The target is an NAD(P)-binding domain-containing protein from Thermus scotoductus.

Target sequence: MLGLIGLGRMGLSMAKRWRARSLPVVGYDPDLEAQARARKEGIRVASSLADLAGQLTSPKTFWLMVPAGAVDSVLEGLAPYLSPEDLVVDGGNSFYRESQRRGEALAQKGVGFVDVGVSGFPG

Starting binder sequence: PDLEIRRIERDGQTRYEIVSTDPDDPFKLVAVFYSPLARDRALDILDFLFPRRGTSLAELYERLQR

Modelled complex:
């Protein structure tokens, strides 16, 4: 079970692709309209970050699909739920210096950090 | 489709580009790993989330380290 945070246009599209393949994903977005849209598409959506963290198997994986300006806020909200060996994936378009800072801070807590950009999918 | 991996140094960071060699498959993944734990976990998760025929992402990474 993997957590997907950010259910805007790109995040929802990714969640729908993974659900269509029966991949075990739980989504979250603080925007109630985004939550409603994702649920209408059949996506499992947590009610809070605490609820999301409780649905994931340890070590936890949080995949972020949020605008670059929102990443720090999400990480702050996740901090109580991050444990050693957990993984955070920034799937957004973050500036490299910010990603480097975030990765270093998380590594000091034993939490993994990765920047990932994916385009195109097998047909 | 076959995948290729290359290491790129940019702005003091090591980036890994993984691309399909099949012109009919536009798959591309770019990753920066901030620890060995993050790398190992991420490669397994990415193989799970973006399944494809052929060599695993973890195997591609190991080949590049030679």
């Amino acid at each position: 079970m993997l957590g997907l945070i950010g259910l805007g246009r790109m995040g929802l599209s990714m969640a729908k692709r993974w659900r269509a393949r029966s991949l075990p994903v739980v989504g979250y977005d603080p925007d109630l309209e985004a939550q409603a849209r994702a649920r209408k598409e059949g996506i499992r959506v947590a009610s809070s970050l605490a609820d999301l963290a409780g649905q994931l198997t340890s070590p936890k994986t949080f995949w972020l699909m949020v605008p670059a300006g929102a990443v720090d806020s999400v990480l702050e909200g996740l901090a109580p739920y991050l444990s050693p060996e957990d993984l955070v994936v920034d799937g957004g378009n973050s500036f490299y210096r910010e990603s480097q800072r975030r990765g270093e801070a998380l590594a000091q807590k034993g939490v993994g950090f990765v920047d990932v950009g994916v385009s195109g999918f097998p047909g | 489709p076959d995948l290729e991996i290359r290491r790129i140094e940019r702005d003091g960071q090591t980036r890994y580009e993984i691309v399909s060699t099949d012109p009919d498959d536009p798959f591309k993944l770019v990753a920066v790993f901030y620890s060995p734990l993050a790398r190992d976990r991420a490669l397994d998760i990415l193989d799970f989330l973006f399944p494809r025929r052929g060599t695993s992402l973890a195997e591609l990474y190991e080949r590049l380290q030679r």

Every structure here is a prediction, and every verdict on binding is computed from those structures rather than measured.

## Arginine at position 31

How does arginine in place of the binder's Ala31 compare with the starting design, the current lead? It probably performs far worse. Ala31, in the binder's third strand, only grazes the target's Asp115 and Val116, and with arginine the model finds no convincing complex. A long, charged side chain may not fit here.

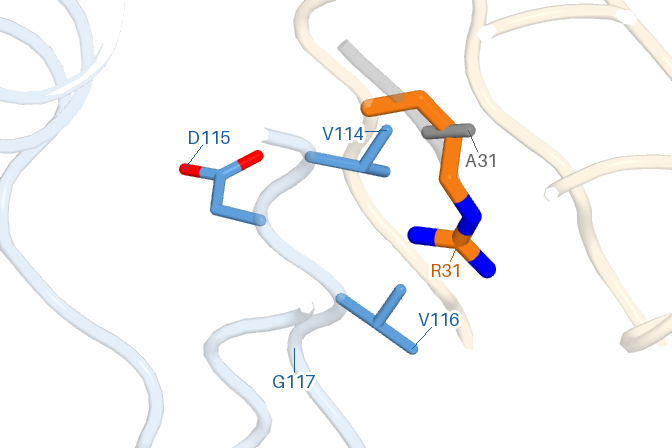
Arginine in place of Ala31 near the target's Val114 to Gly117, with the old side chain gray, the new one orange and target residues blue. In every panel, a dashed line is a polar contact in that particular model; the discussion ignores those that don't recur across predictions.

## Tyrosine at position 27

Is binding preserved with tyrosine in place of the binder's Phe27? No, predicted binding is reduced. This loop phenylalanine rests on the target's Val118, whereas tyrosine only brushes the stretch from Ser119 to Pro122. The added hydroxyl may draw the ring away from its nonpolar partner.

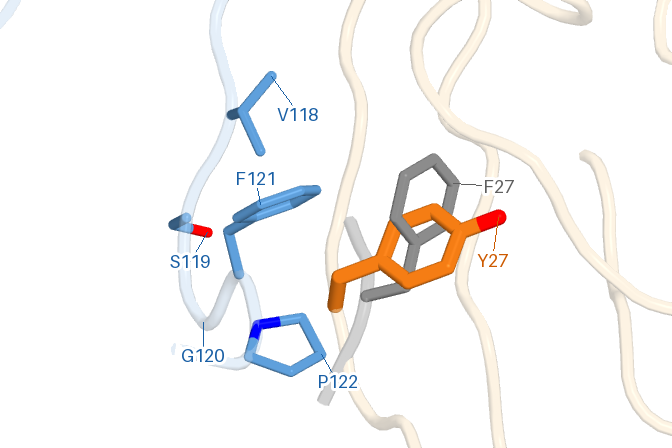
Tyrosine in place of Phe27, with the target's Val118 to Pro122.

## Positions 29, 38 and 46

Is association disrupted by phenylalanine in place of the binder's Leu29, serine in place of Ala38 and alanine in place of Leu46? Yes, severely: no reliable complex is predicted. In the lead, Leu29 in the third strand covers the target's Val116 and Val118. From the first helix, Ala38 meets the target's Gly112, and Leu46 meets its Trp63 and Val116. Bulk, polarity and lost packing could each do harm, but this mutant cannot separate them.

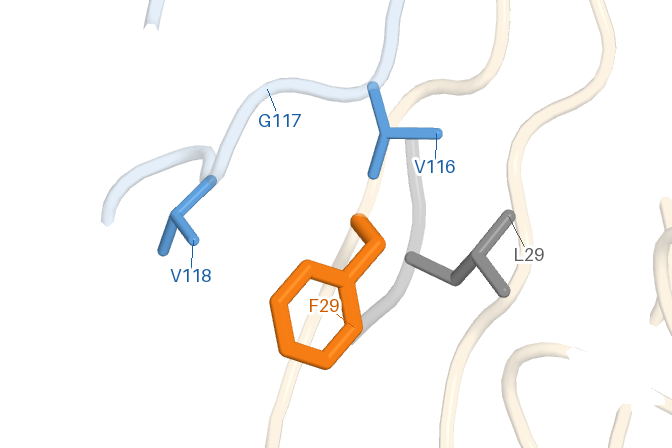
Phenylalanine in place of Leu29, with the target's Val116, Gly117 and Val118.

## Leucine at position 30

How does leucine in place of the binder's Val30 alter the interaction? The predicted interaction is diminished. Both residues make a backbone hydrogen bond from the third strand to the target's Gly117, so the contacts do not explain the loss. Valine branches next to the backbone, a shape that suits strands, and may steady the pairing better.

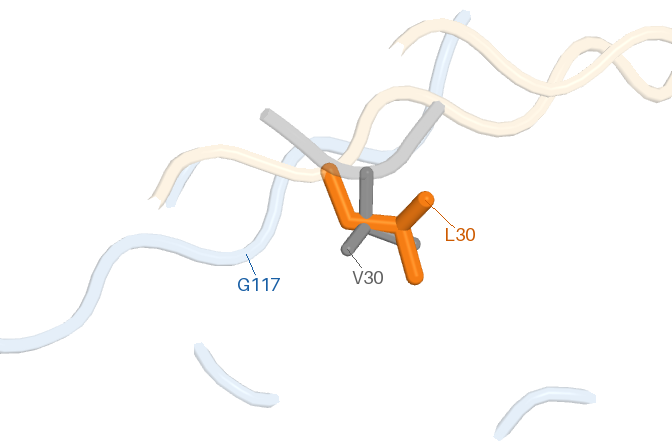
Leucine in place of Val30, with the target's Gly117.

## Leucine at position 33

Which binds more tightly, the current lead or a mutant with leucine in place of Phe33? The lead does, by a wide predicted margin. The binder's Phe33 lies against the target's Val114 from the third strand, and the mutant has no dependable docked position. Leucine is also hydrophobic, so the ring's size or flat shape seems to matter.

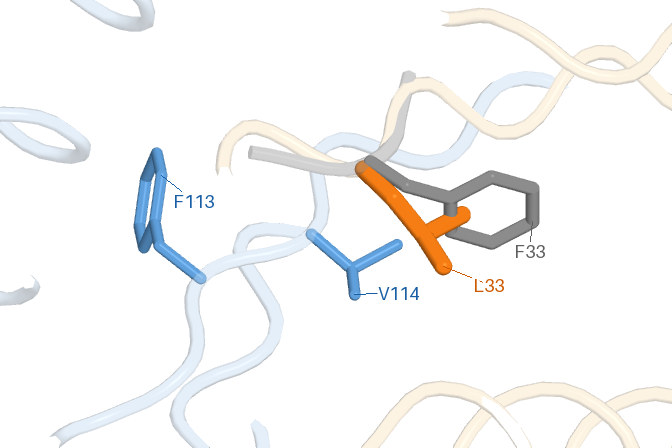
Leucine in place of Phe33, with the target's Phe113 and Val114.

## Glutamine at position 1

Does binding survive glutamine in place of the binder's Pro1? Yes, and it is predicted to improve. Neither residue keeps a contact with the target from this end of the chain, so the gain has no direct explanation. The mutant becomes the current lead, carrying Gln1 forward.

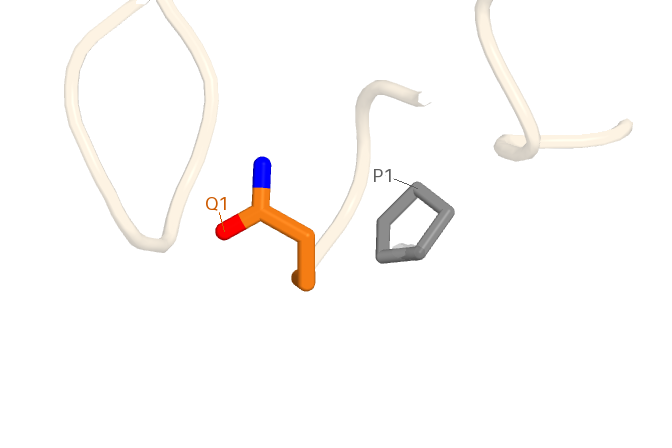
Glutamine in place of Pro1, with no target residue close enough to draw.

## Leucine at position 27

How does leucine in place of the binder's Phe27 compare with the current lead? It probably performs far worse. In this lead, the ring lies against the target's Arg17 and Phe121, while leucine merely skims Val118 to Gly120. The salt bridge from the binder's Asp25 to the target's Arg21 also disappears. In this setting, the smaller side chain may leave the loop poorly seated.

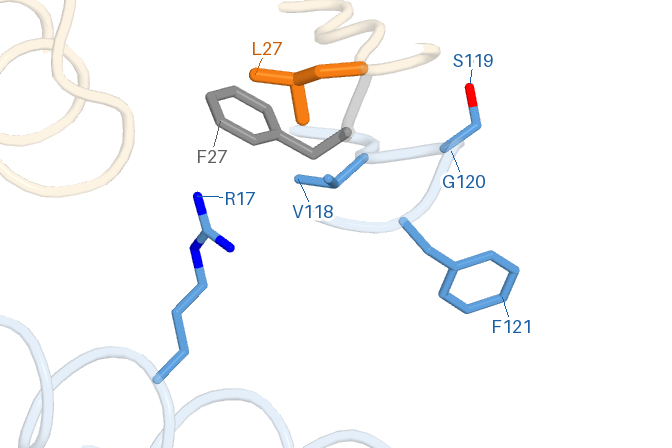
Leucine in place of Phe27, with the target's Arg17 and Val118 to Phe121.

## Positions 27, 29 and 38

Is binding preserved with leucine in place of the binder's Phe27, serine in place of Leu29 and lysine in place of Ala38? No, it is predicted to fall sharply, with no trustworthy complex. Serine offers little to cover the target's Val116 and Val118, and lysine brings length and charge to the spot against its Gly112. Leu27 already fares badly alone, so the share of each replacement is unclear.

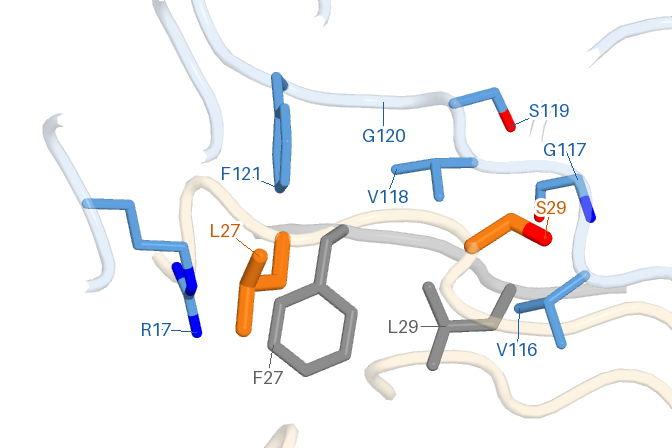
Leucine in place of Phe27 and serine in place of Leu29, laid onto the earlier design's pose, with the target's Arg17 and Val116 to Phe121.

## Positions 27, 32 and 34

Is association disrupted by leucine in place of the binder's Phe27, histidine in place of Val32 and glutamine in place of Tyr34? No, the model expects it to be promoted. His32 keeps the third strand's backbone bond to the target's Asp115 and trades valine's packing for another hydrogen bond to that residue. Gln34, in the following loop, gives up tyrosine's broad packing and its bond to Asp115, while Leu27 rests on the target's Arg17.

Elsewhere, the binder's Arg15 gains a salt bridge to Asp115, and its Asp11 and Pro26 meet the target's Tyr96 and Gly120, respectively. Better polar partners for the acidic Asp115 may explain the gain, though no single replacement can take the credit. All three enter the current lead, including the leucine that does poorly alone.

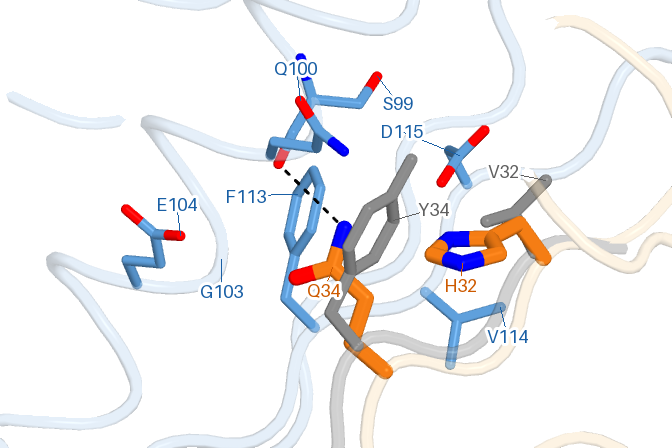
Glutamine in place of Tyr34 and histidine in place of Val32, with target residues including Ser99, Gln100, Phe113 and Asp115.

## Isoleucine at position 31

How does isoleucine in place of the binder's Ala31 alter the interaction? The modelled interaction is diminished. Isoleucine reaches the target's Val116, which alanine hardly does, but the binder's Leu29 loses that same valine and its Arg15 loses the salt bridge to the target's Asp115. Together with the arginine result, this suggests that extra bulk here displaces useful contacts.

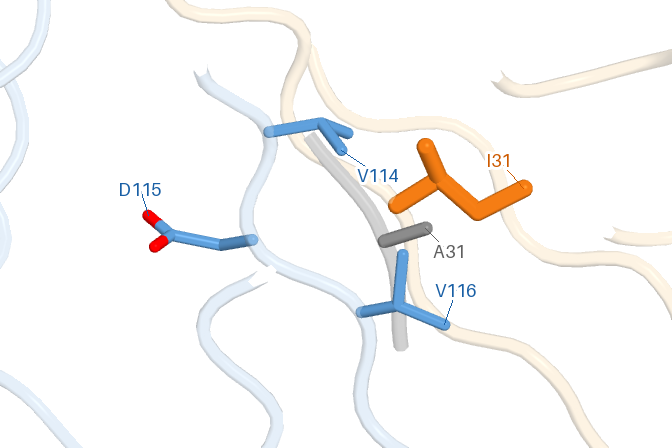
Isoleucine in place of Ala31, with the target's Val114, Asp115 and Val116.

## Glycine at position 30

Which binds more tightly, the current lead or a mutant with glycine in place of Val30? The prediction strongly favors the lead. The backbone bond to the target's Gly117 remains, but the binder's Asp11, Pro26 and Leu27 lose packing, despite some gains elsewhere. Flexible glycine may loosen the strand. Like leucine, it lacks valine's branch beside the backbone.

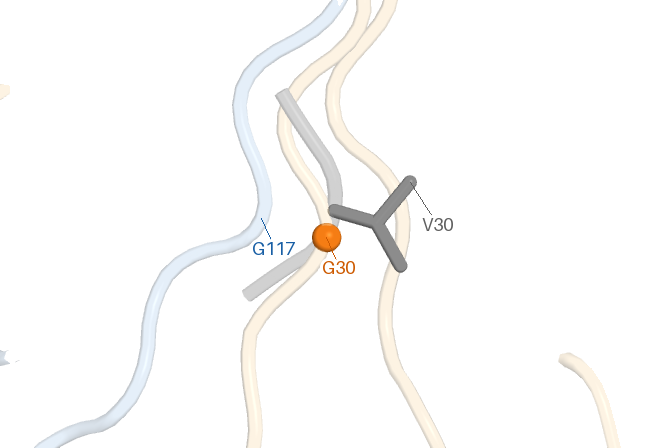
Glycine in place of Val30, with the target's Gly117.

## Isoleucine at position 46

Does binding survive isoleucine in place of the binder's Leu46 intact? No, it weakens greatly in the prediction. Leucine presses on the target's Trp63, whereas isoleucine loses that contact and only approaches Val116. Salt bridges to the target's Asp115 and Arg17 go too. The two side chains are the same size, so isoleucine's earlier branch probably suits this helical site poorly.

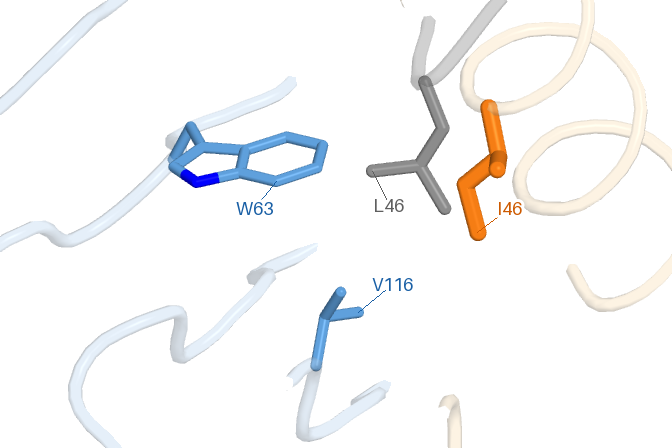
Isoleucine in place of Leu46, with the target's Trp63 and Val116.

## Methionine at position 15

How does methionine in place of the binder's Arg15 compare with the current lead? It probably underperforms. Arginine reaches from the second strand to form a salt bridge with the target's Asp115. Methionine is long but uncharged and makes no lasting contact, which suggests that the positive charge is useful.

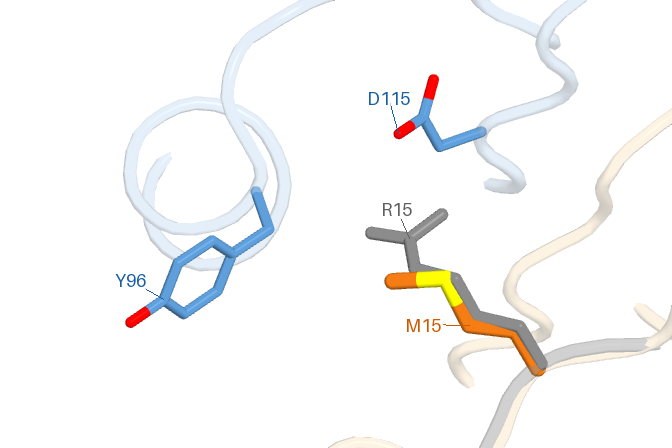
Methionine in place of Arg15, with the target's Tyr96 and Asp115.

## Phenylalanine at position 38

Is binding preserved with phenylalanine in place of the binder's Ala38? No, predicted binding drops steeply, and the model cannot place the binder with confidence. Alanine sits against the target's Gly112, where the absence of a side chain lets the helix come close. There is probably no room for a ring.

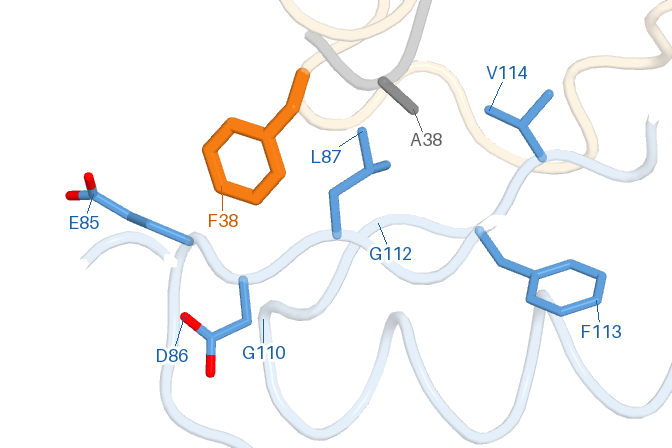
Phenylalanine in place of Ala38, with target residues including Leu87, Gly112 and Val114.

## Serine at position 38

Does serine in place of the binder's Ala38 disrupt association? Yes, the predicted disruption is severe, again with no credible complex. Serine adds only a hydroxyl beside the target's Gly112, but burying that group without a partner is costly, and serine favors helices less than alanine does. The site appears to need something both small and nonpolar.

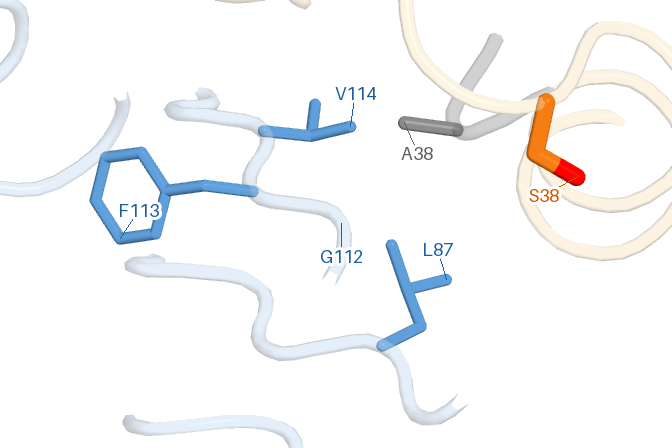
Serine in place of Ala38, laid onto the earlier design's pose, with the target's Leu87 and Gly112 to Val114.

## Glutamine at position 29

How does glutamine in place of the binder's Leu29 alter the interaction? It is predicted to be greatly diminished, with no settled binding mode. Leucine covers the target's Val116 and Val118. Glutamine is similar in size, but its amide would find no hydrogen-bond partner in those side chains, so polarity is the likely problem.

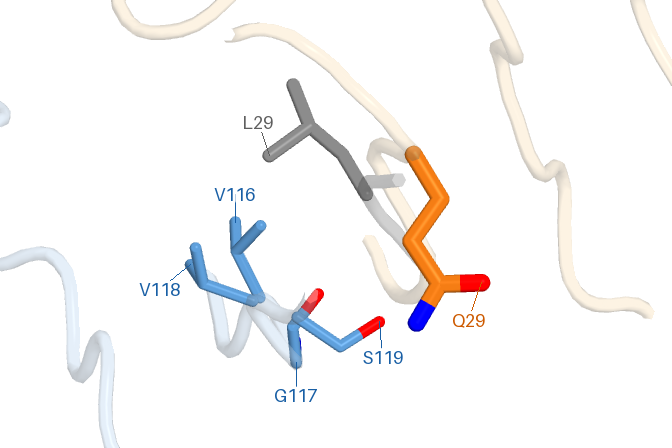
Glutamine in place of Leu29, laid onto the earlier design's pose, with the target's Val116 to Ser119.

## Proline at position 48

Which binds more tightly, the current lead or a mutant with proline in place of Phe48? The mutant does, according to the prediction. Near the end of the binder's first helix, phenylalanine touches the target's Arg21 and Leu23, while proline nestles against Trp18 and Arg21. The binder's Leu46 also gains packing on the target's Val116, and its Gln34 gains a hydrogen bond to Asp115.

Proline often breaks helices, but this close to the end its compact ring may help the chain turn and fit. Pro48 joins the current lead.

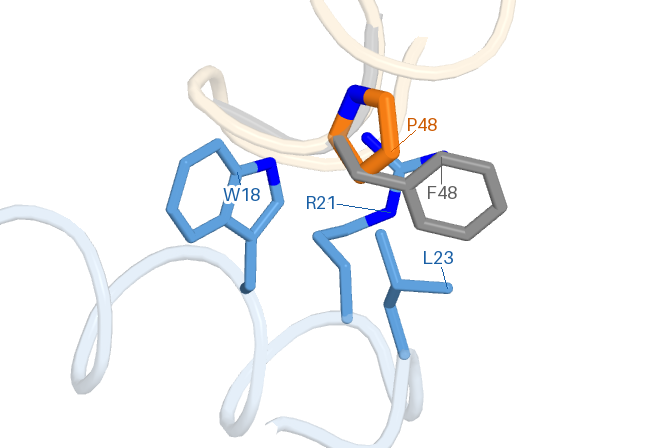
Proline in place of Phe48, with the target's Trp18, Arg21 and Leu23.

## Positions 29, 37 and 45

Does binding survive methionine in place of the binder's Leu29, glutamate in place of Leu37 and leucine in place of Ile45? Yes, it is predicted to stay about the same. Met29 still covers the target's Val116 and Val118 and also reaches Phe121. In the first helix, Leu45 keeps the target's Leu2 and Trp63 but loses packing on Trp18 and Thr61. Glu37, replacing a residue with no stable contact, brings a like charge near the target's Glu85. Gains and losses may cancel, and the current lead stays unchanged.

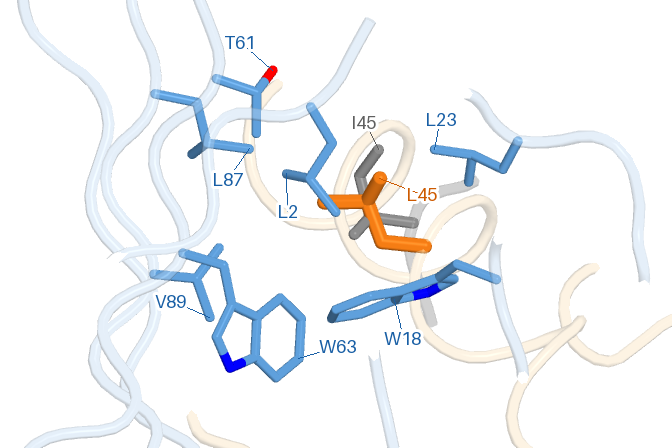
Leucine in place of Ile45, with target residues including Leu2, Trp18, Thr61 and Trp63.

## Glutamate at position 28

How does glutamate in place of the binder's Lys28 compare with the current lead? It probably underperforms. The third strand's backbone bond to the target's Ser119 persists, but the binder's Pro26 and Leu46 lose packing on the target's Gly120 and Val116, respectively. Lysine has no salt bridge to lose here, so the cost of reversing the charge may be indirect.

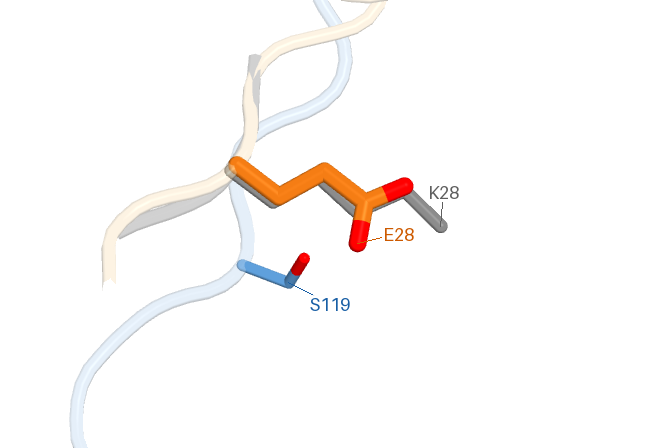
Glutamate in place of Lys28, with the target's Ser119.

## What this target asks of a binder

The best design carries Gln1, Leu27, His32, Gln34 and Pro48. It is predicted to bind far better than the starting design, with a confidently modelled interface.

Its sequence is: QDLEIRRIERDGQTRYEIVSTDPDDPLKLVAHFQSPLARDRALDILDPLFPRRGTSLAELYERLQR

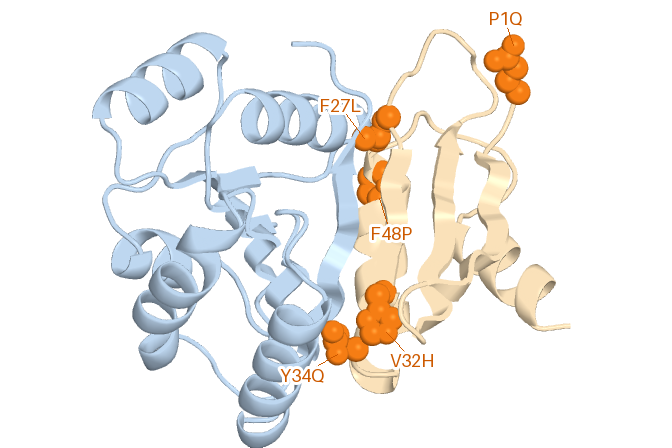
The whole final complex, with the target pale blue, the binder pale orange and side chains that differ from the start as orange spheres.

The predictions favor a binder strand whose positions 28, 30 and 32 pair through the backbone with the target's Ser119, Gly117 and Asp115. Along it, they prefer lysine to glutamate at 28, valine at 30 and a small alanine at 31. The target's Val114, Val116 and Val118 call for hydrophobic cover from the binder's Phe33 and Leu29, with methionine tolerated at 29 in one combination. The target's Asp115 is well served by the binder's positive Arg15 and by His32 and Gln34, although the latter two are tested only as part of a group.

In the binder's helix, the predictions favor alanine at 38 against the target's Gly112, leucine at 46 against Trp63, and proline at 48 against Trp18 and Arg21. The binder's Arg41, Ile45 and Leu49 also make extensive modelled contacts, but are never replaced singly.

The predictions argue against bulk at binder positions 31 and 38, polar side chains at 29 and 38, glycine at 30, and losing the charge at 15. Even mild swaps, such as leucine at 33 or isoleucine at 46, are costly. Position 27 depends on its setting, with leucine favored only alongside the replacements at 32 and 34.